# Mutating an antibody against a Deinococcus helix-hairpin-helix protein

The target is a helix-hairpin-helix domain-containing protein from Deinococcus.

Target sequence: MPGRTMTRPGMPMMKLAVNIAPETQIAAVPGVGPKLAAAVVHARPFRNSADLIRRVKGIGPKNYVKLGLDRVFTS

Starting antibody Fv, numbered sequentially along each chain: VH: QVQLVQSGAEVKKPGASVKVSCKASGYISTSAFFHWVRQAPGQRLEWMGWILLSLGITRYSQKFQDRVTITRDTSTTTAYMELSSLRSEDTAVYYCALQPYDESGKSNFIWGQGTMVTVSS VL: DIVMTQSPDSLAVSLGERATINCKSSQSLLDSDDGNNYLAWYQQKPGQPPNLLIYWASNRESGVPDRFSGSGSGTDFTLTISSLQAEDVAVYYCHQDLSDYDTFGGGTKVEIK

A model of the two together, with the target as the first chain:
């Protein structure tokens, strides 16, 4: 799991294909955790990031950016 | 250092529209919000809305949502605010503000110099 | 919308004296996930854009003099200028960015008595 080093300040974040990534990898994103990761998995597949933001409870535009999900999640 | 440069002052007649630009220079990521905030002479700051640079998602103040459109161009790191159906009470300085998020989640406004828009007959 | 109410609207303070500005929000600004209050204080001098003084309720921005301090949590916040200087004559605004819809307080004009 790349999470051991992936969120250090100033380092590029690892990418996750949000529609297919294992729930455990989604939960390992700093600040996401198991509850939000389950919500993501339950709501997929997503057409794009705007669709994810609209449909996942607990993710809005501001915390999507604050948690770095715009740099981590790919569709 | 990131700096915001806004387009020049505008004089408009009632009923017209105005489009103000805000270009960010320097290193920024697309993980940033461009805000628009106006201030009529001697009055308080009024938040108008923002656009998320990376995704183009917008939010608008209820007061302005029927007349304001915020857009962006990611290739030039530029945001635009268009206000339609202008009235004399729209005479104000219009500020853009960039809100980046760093790795610690710190997010503070970096303000443009302001654009004076005067609406008079 | 989270309503931000500042008091007083204006304040006259002698040089070297303490100035105290209050800001109340209609909802808690504390983010339970990260423990931060999403409240900032801005200073605006005539003809200039606002400048950040305080973020996360109590963190002083780099380069801001030590006489500026922020305190409070939840819905009640205070900006304190411990010893007012002539250059501190300005309008002060609180700002929340917890919600998707940002709001500013009405401003507090600080003047020399």
């Amino acid at each position: 799991m790349p999470g051991r080093t992936m969120t250090r300040p100033g380092m590029p974040m690892m990418k996750l294909a949000v529609n297919i990534a294992p729930e455990t990898q989604i939960a390992a994103v700093p600040g996401v955790g198991p509850k939000l990761a389950a919500a993501v998995v339950h709501a997929r597949p997503f057409r794009n990031s705007a669709d994810l933001i609209r449909r996942v409870k607990g993710i809005g535009p501001k915390n999507y950016v604050k948690l770095g999900l715009d740099r981590v999640f790919t569709s | 250092q990131v700096q915001l440069v806004q387009s020049g002052a505008e004089v408009k007649k009632p009923g017209a529209s105005v489009k103000v630009s805000c270009k960010a220079s320097g290193y920024i990521s697309t993980s940033a919000f461009f805000h628009w905030v106006r201030q009529a002479p001697g009055q308080r700051l009024e938040w108008m809305g923002w656009i998320l640079l990376s995704l183009g998602i917008t939010r608008y103040s209820q007061k302005f949502q029927d007349r304001v459109t915020i857009t962006r161009d990611t290739s030039t790191t530029t945001a635009y605010m268009e206000l339609s159906s202008l009235r004399s009470e729209d005479t104000a300085v219009y500020y853009c503000a960039l809100q980046p998020y760093d790795e610690s989640g710190k997010s503070n406004f970096i303000w443009g110099q302001g654009t004076m828009v005067t609406v008079s007959s | 919308d989270i309503v931000m109410t500042q008091s007083p609207d204006s304040l006259a303070v002698s040089l070297g004296e303490r100035a105290t500005i209050n800001c109340k929000s209609s909802q808690s600004l504390l983010d339970s996930d990260d423990g931060n209050n999403y409240l900032a204080w801005y200073q605006q001098k005539p003809g200039q854009p606002p400048n950040l003084l305080i973020y996360w309720a109590s963190n002083r921005e780099s380069g801001v003099p030590d006489r500026f301090s922020g305190s409070g949590s939840g819905t009640d916040f205070t900006l304190t200028i411990s010893s007012l200087q002539a250059e501190d004559v300005a309008v002060y605004y609180c700002h929340q960015d917890l919600s998707d819809y940002d709001t500013f307080g009405g401003g507090t004009k600080v003047e020399i008595k």

All structures and binding effects described here are computed predictions rather than measurements.

## Round 1: heavy-chain S31R

S31R, in CDR-H1, is predicted to be beneficial and becomes the parent. Serine hydrogen-bonds to target Asp70 and Arg71. Arginine forms a salt bridge with Asp70, hydrogen-bonds to the target's Val65 backbone and lies against Arg71. Its reach and charge probably outweigh repulsion from Arg71.

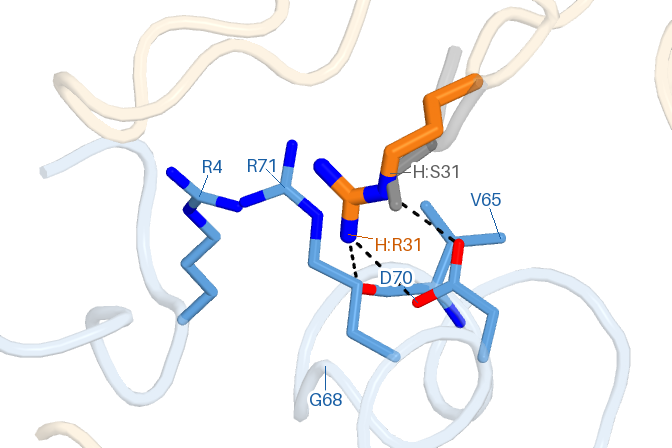
Heavy-chain S31R near target Val65, Asp70 and Arg71, with the old side chain gray, the new orange and target residues blue. In every panel, a dashed line is a polar contact in that particular model; the discussion ignores those that don't recur across predictions.

## Round 2: heavy-chain W50F

By the score, W50F in CDR-H2 is superior, so it is kept. Both rings contact target Pro61 and Lys62, but light-chain Asp100 now meets target Gly60 and Pro61, and heavy-chain Leu55 touches target Tyr64. Shedding tryptophan's bulk may let neighboring residues settle closer.

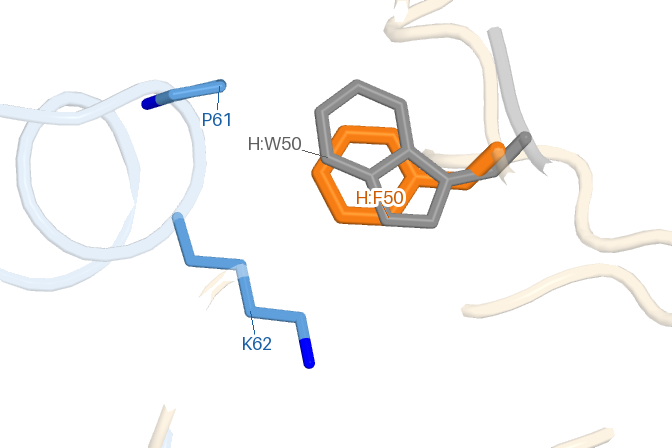
Heavy-chain W50F with target Pro61 and Lys62.

## Round 3: heavy-chain D102V and light-chain Y38Q

This pair is predicted to be beneficial and is carried forward. Heavy-chain position 102, in CDR-H3, has no stable target contact before or after. In CDR-L1, Tyr38 rests against target Arg4 and Lys66, whereas glutamine only grazes Lys66. The pose shifts, bringing heavy-chain Arg31 against target Val65 and light-chain Asp33 against target Leu67. That adjustment may explain the gain, but neither mutation can be credited alone.

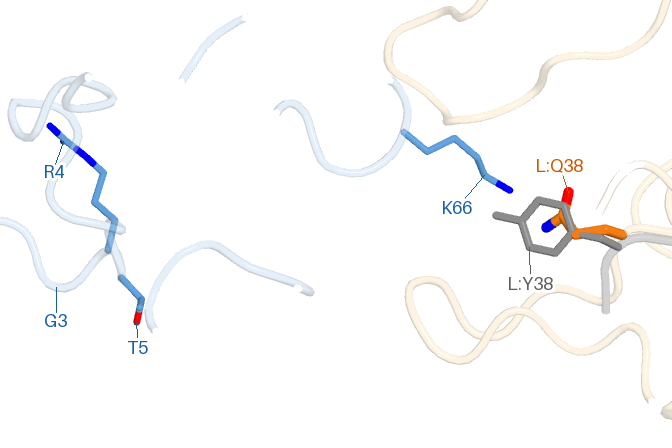
Light-chain Y38Q with target Arg4 and Lys66.

## Round 4: heavy-chain R31K/L55F

R31K/L55F is far inferior by the score, and the parent stays. Lysine preserves the salt bridge to target Asp70 but loses the Val65 backbone hydrogen bond and the packing against Arg71. In CDR-H2, phenylalanine touches target Ser49 and Tyr64, as leucine does. Either the missing guanidinium group or the bulkier ring could be responsible.

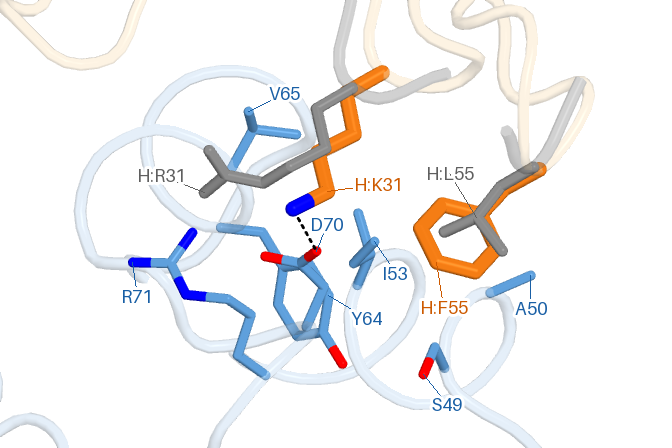
Heavy-chain R31K/L55F with target Ser49, Tyr64, Val65, Asp70 and Arg71.

## Round 5: heavy-chain L55G

L55G is predicted to be strongly deleterious and is discarded. Without a side chain, the position loses contact with target Ser49 and Tyr64. This helical patch apparently needs nonpolar cover, and glycine may also loosen the loop.

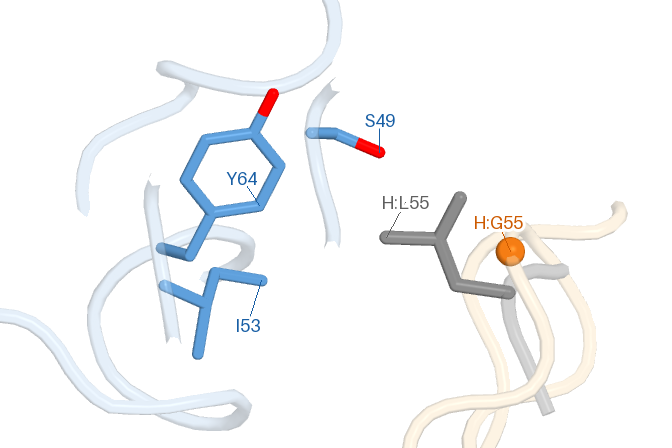
Heavy-chain L55G with target Ser49, Ile53 and Tyr64.

## Round 6: heavy-chain R31S

Reverting with R31S is inferior by the score, so arginine stays. The pose shifts, and serine touches target Val65 and hydrogen-bonds to Asp70. The salt bridge, backbone hydrogen bond and Arg71 contact disappear, supporting the reading of round 1.

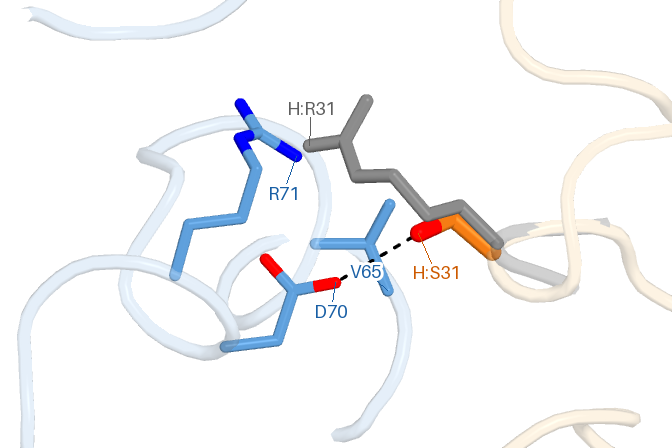
Heavy-chain R31S with target Val65, Asp70 and Arg71, the old binder superimposed on the new pose.

## Round 7: heavy-chain R59Y

The prediction for R59Y, in CDR-H2, is neutral, leaving the parent unchanged. Tyrosine takes over arginine's contact with target Pro61, while heavy-chain Ile57 loses its own. Packing against this proline seems not to require a charge.

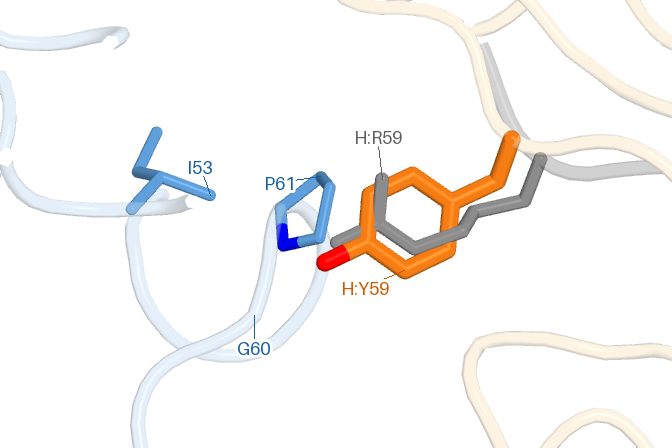
Heavy-chain R59Y with target Ile53, Gly60 and Pro61.

## Round 8: light-chain D100K

D100K, in CDR-L3, is predicted to be deleterious and is dropped. Aspartate nestles against target Gly60, Pro61 and Lys62 and hydrogen-bonds to the Lys62 backbone. Lysine holds none of these contacts, and light-chain Asp97 and Ser99 also lose their backbone hydrogen bonds to Lys62. A long, positive side chain probably unsettles the loop around this target lysine.

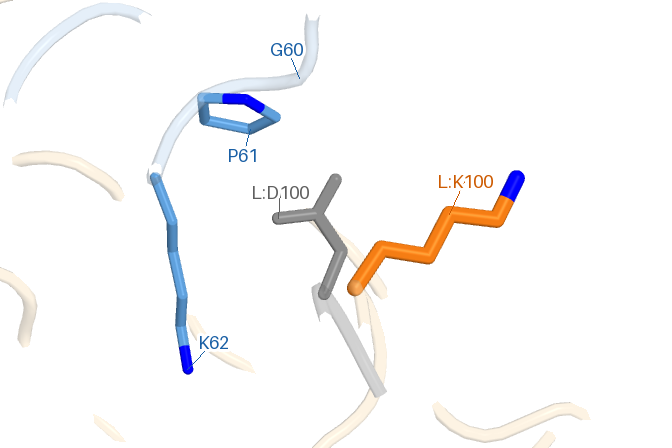
Light-chain D100K with target Gly60, Pro61 and Lys62.

## Round 9: heavy-chain E103D

E103D, in CDR-H3, is level with the parent by the score and is not adopted. Glutamate only brushes target Arg71, and aspartate is similarly marginal near Val65, Lys66 and Arg71. Shortening a loosely engaged acid while keeping its charge seems to matter little.

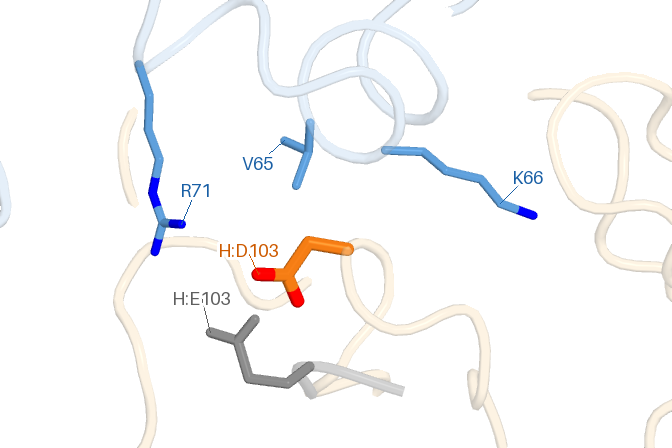
Heavy-chain E103D with target Val65, Lys66 and Arg71, the old binder superimposed on the new pose.

## Round 10: heavy-chain L55V

L55V is predicted to be neutral, and leucine remains. Valine keeps target Ser49 and trades Tyr64 for Ala50, which heavy-chain Ile57 stops touching. Set beside glycine, this suggests that a modest aliphatic side chain suffices and that the Tyr64 contact is replaceable.

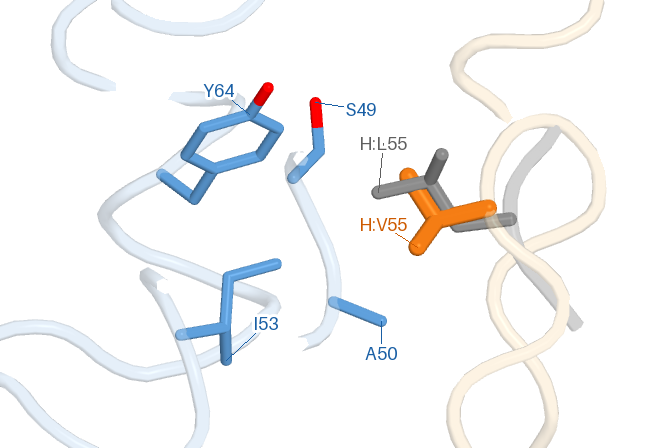
Heavy-chain L55V with target Ser49, Ala50 and Tyr64.

## Round 11: heavy-chain F50A

The score rates F50A about equal to the parent, which is retained. Alanine gives up the contacts with target Pro61 and Lys62. Heavy-chain Phe33 also loses target Val65, and light-chain Asp100 no longer presses against Lys62. The contacts do not explain this tolerance, although it fits the idea that W50F helps by removing bulk.

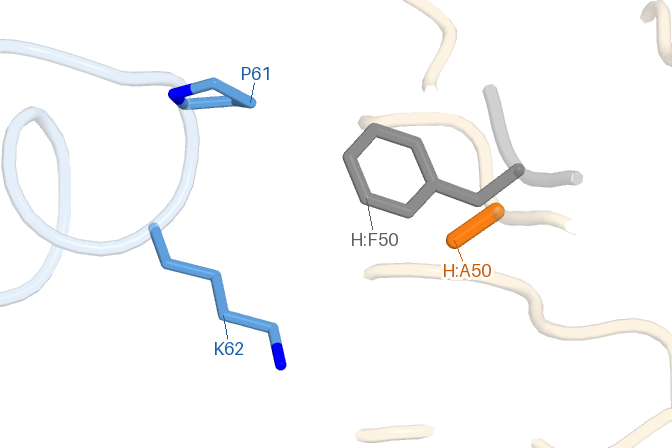
Heavy-chain F50A with target Pro61 and Lys62.

## Round 12: light-chain Q38R

Q38R is neutral in the prediction and is left out. Glutamine's glancing contact with target Lys66 gives way to a nearby positive charge, while light-chain Asp33 gains packing and a salt bridge with that lysine. Repulsion and attraction may cancel.

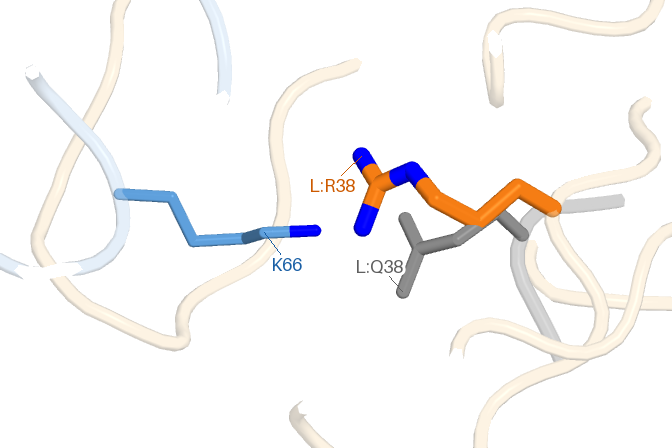
Light-chain Q38R with target Lys66.

## Round 13: heavy-chain Q99R

Q99R, in CDR-H3, is superior by the score and joins the parent. Glutamine scarcely reaches target Lys62, whereas arginine lies against it despite their like charges. Heavy-chain Tyr101 also gains a hydrogen bond to target Arg71. The benefit may come from this adjustment of the loop, with nearby light-chain aspartates perhaps easing the repulsion.

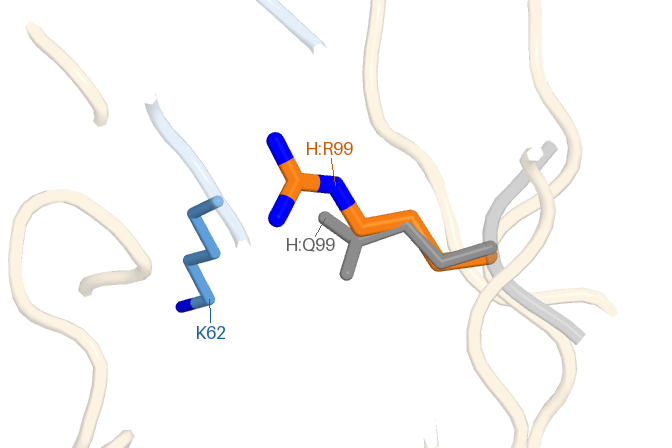
Heavy-chain Q99R with target Lys62.

## Round 14: heavy-chain R59F and light-chain D102T

Together these mutations are predicted to be severely deleterious, so both are rejected. Phenylalanine maintains the contact with target Pro61, but threonine, in CDR-L3, forfeits aspartate's salt bridge to Lys62. Heavy-chain Arg99 loses its packing against Lys62, as do light-chain Asp33 and Asp34 against target Leu67 and Lys66, respectively. Since tyrosine is tolerated at heavy-chain 59, the lost salt bridge is the likelier cause, though D102T is never tested alone.

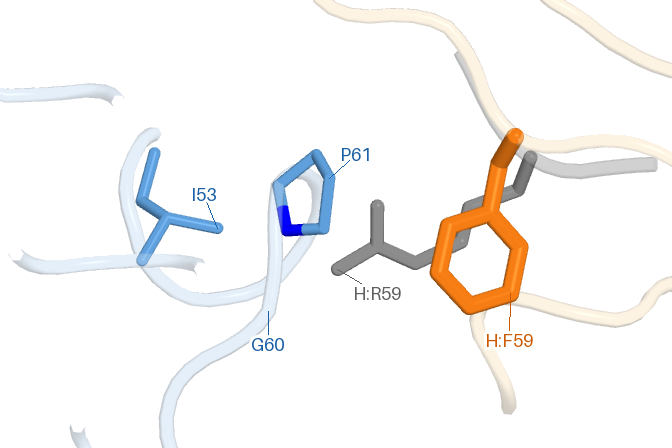
Heavy-chain R59F with target Ile53, Gly60 and Pro61.

## Round 15: light-chain D97S

For D97S, in CDR-L3, the predicted effect is neutral, and the parent stands. The hydrogen bond to target Lys62 comes from this residue's backbone and survives, which probably makes the aspartate dispensable. Heavy-chain Arg99 stops packing against Lys62, hinting that this contact is not the main benefit of Q99R.

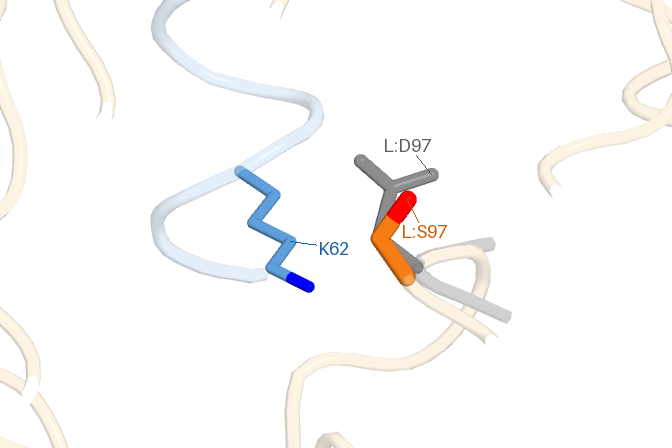
Light-chain D97S with target Lys62.

## The resulting design

The best design comes from round 13 and carries heavy-chain S31R/W50F/Q99R/D102V and light-chain Y38Q. It is far superior to the starting antibody by the score, and its interface is predicted with confidence.

Final sequence: VH: QVQLVQSGAEVKKPGASVKVSCKASGYISTRAFFHWVRQAPGQRLEWMGFILLSLGITRYSQKFQDRVTITRDTSTTTAYMELSSLRSEDTAVYYCALRPYVESGKSNFIWGQGTMVTVSS VL: DIVMTQSPDSLAVSLGERATINCKSSQSLLDSDDGNNQLAWYQQKPGQPPNLLIYWASNRESGVPDRFSGSGSGTDFTLTISSLQAEDVAVYYCHQDLSDYDTFGGGTKVEIK

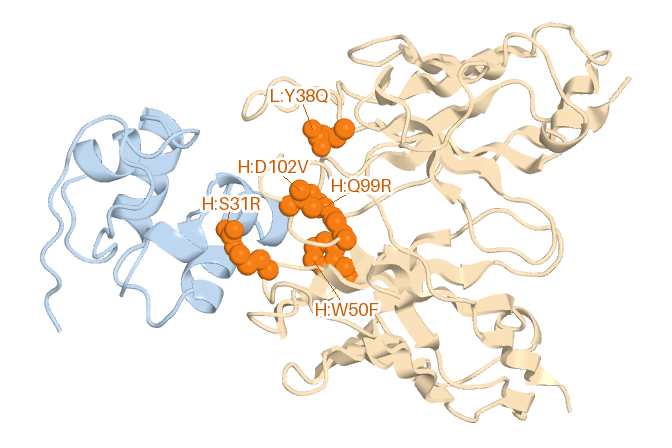
The whole final complex, with the target pale blue, the binder pale orange and side chains that differ from the start as orange spheres.

## What the predictions favor against this target

The interface centers on the target's helical residues from Pro61 to Arg71. At heavy-chain 31, the predictions favor arginine, which reaches both target Asp70 and the Val65 backbone. Arginine is also preferred to glutamine at heavy-chain 99, while heavy-chain Tyr101 and Glu103 engage target Arg71 in the final model.

The target's lysines are met by light-chain acids. Asp100 and Asp102 serve Lys62, alongside backbone hydrogen bonds from positions 97 and 99. Light-chain Asp31 and Asp34, never varied, form salt bridges with Lys66.

Nonpolar heavy-chain residues supply much of the packing. Phe33, Leu52 and Ile57, also never varied, together cover target Ala50, Ile53, Pro61 and Val65. Position 55 favors leucine or valine beside target Ser49, and position 50 favors something smaller than tryptophan.

The predictions argue against glycine at heavy-chain 55, serine at heavy-chain 31 and lysine at light-chain 100. The pairings of heavy-chain R31K/L55F and of heavy-chain R59F with light-chain D102T are also best avoided, although their individual effects remain unresolved.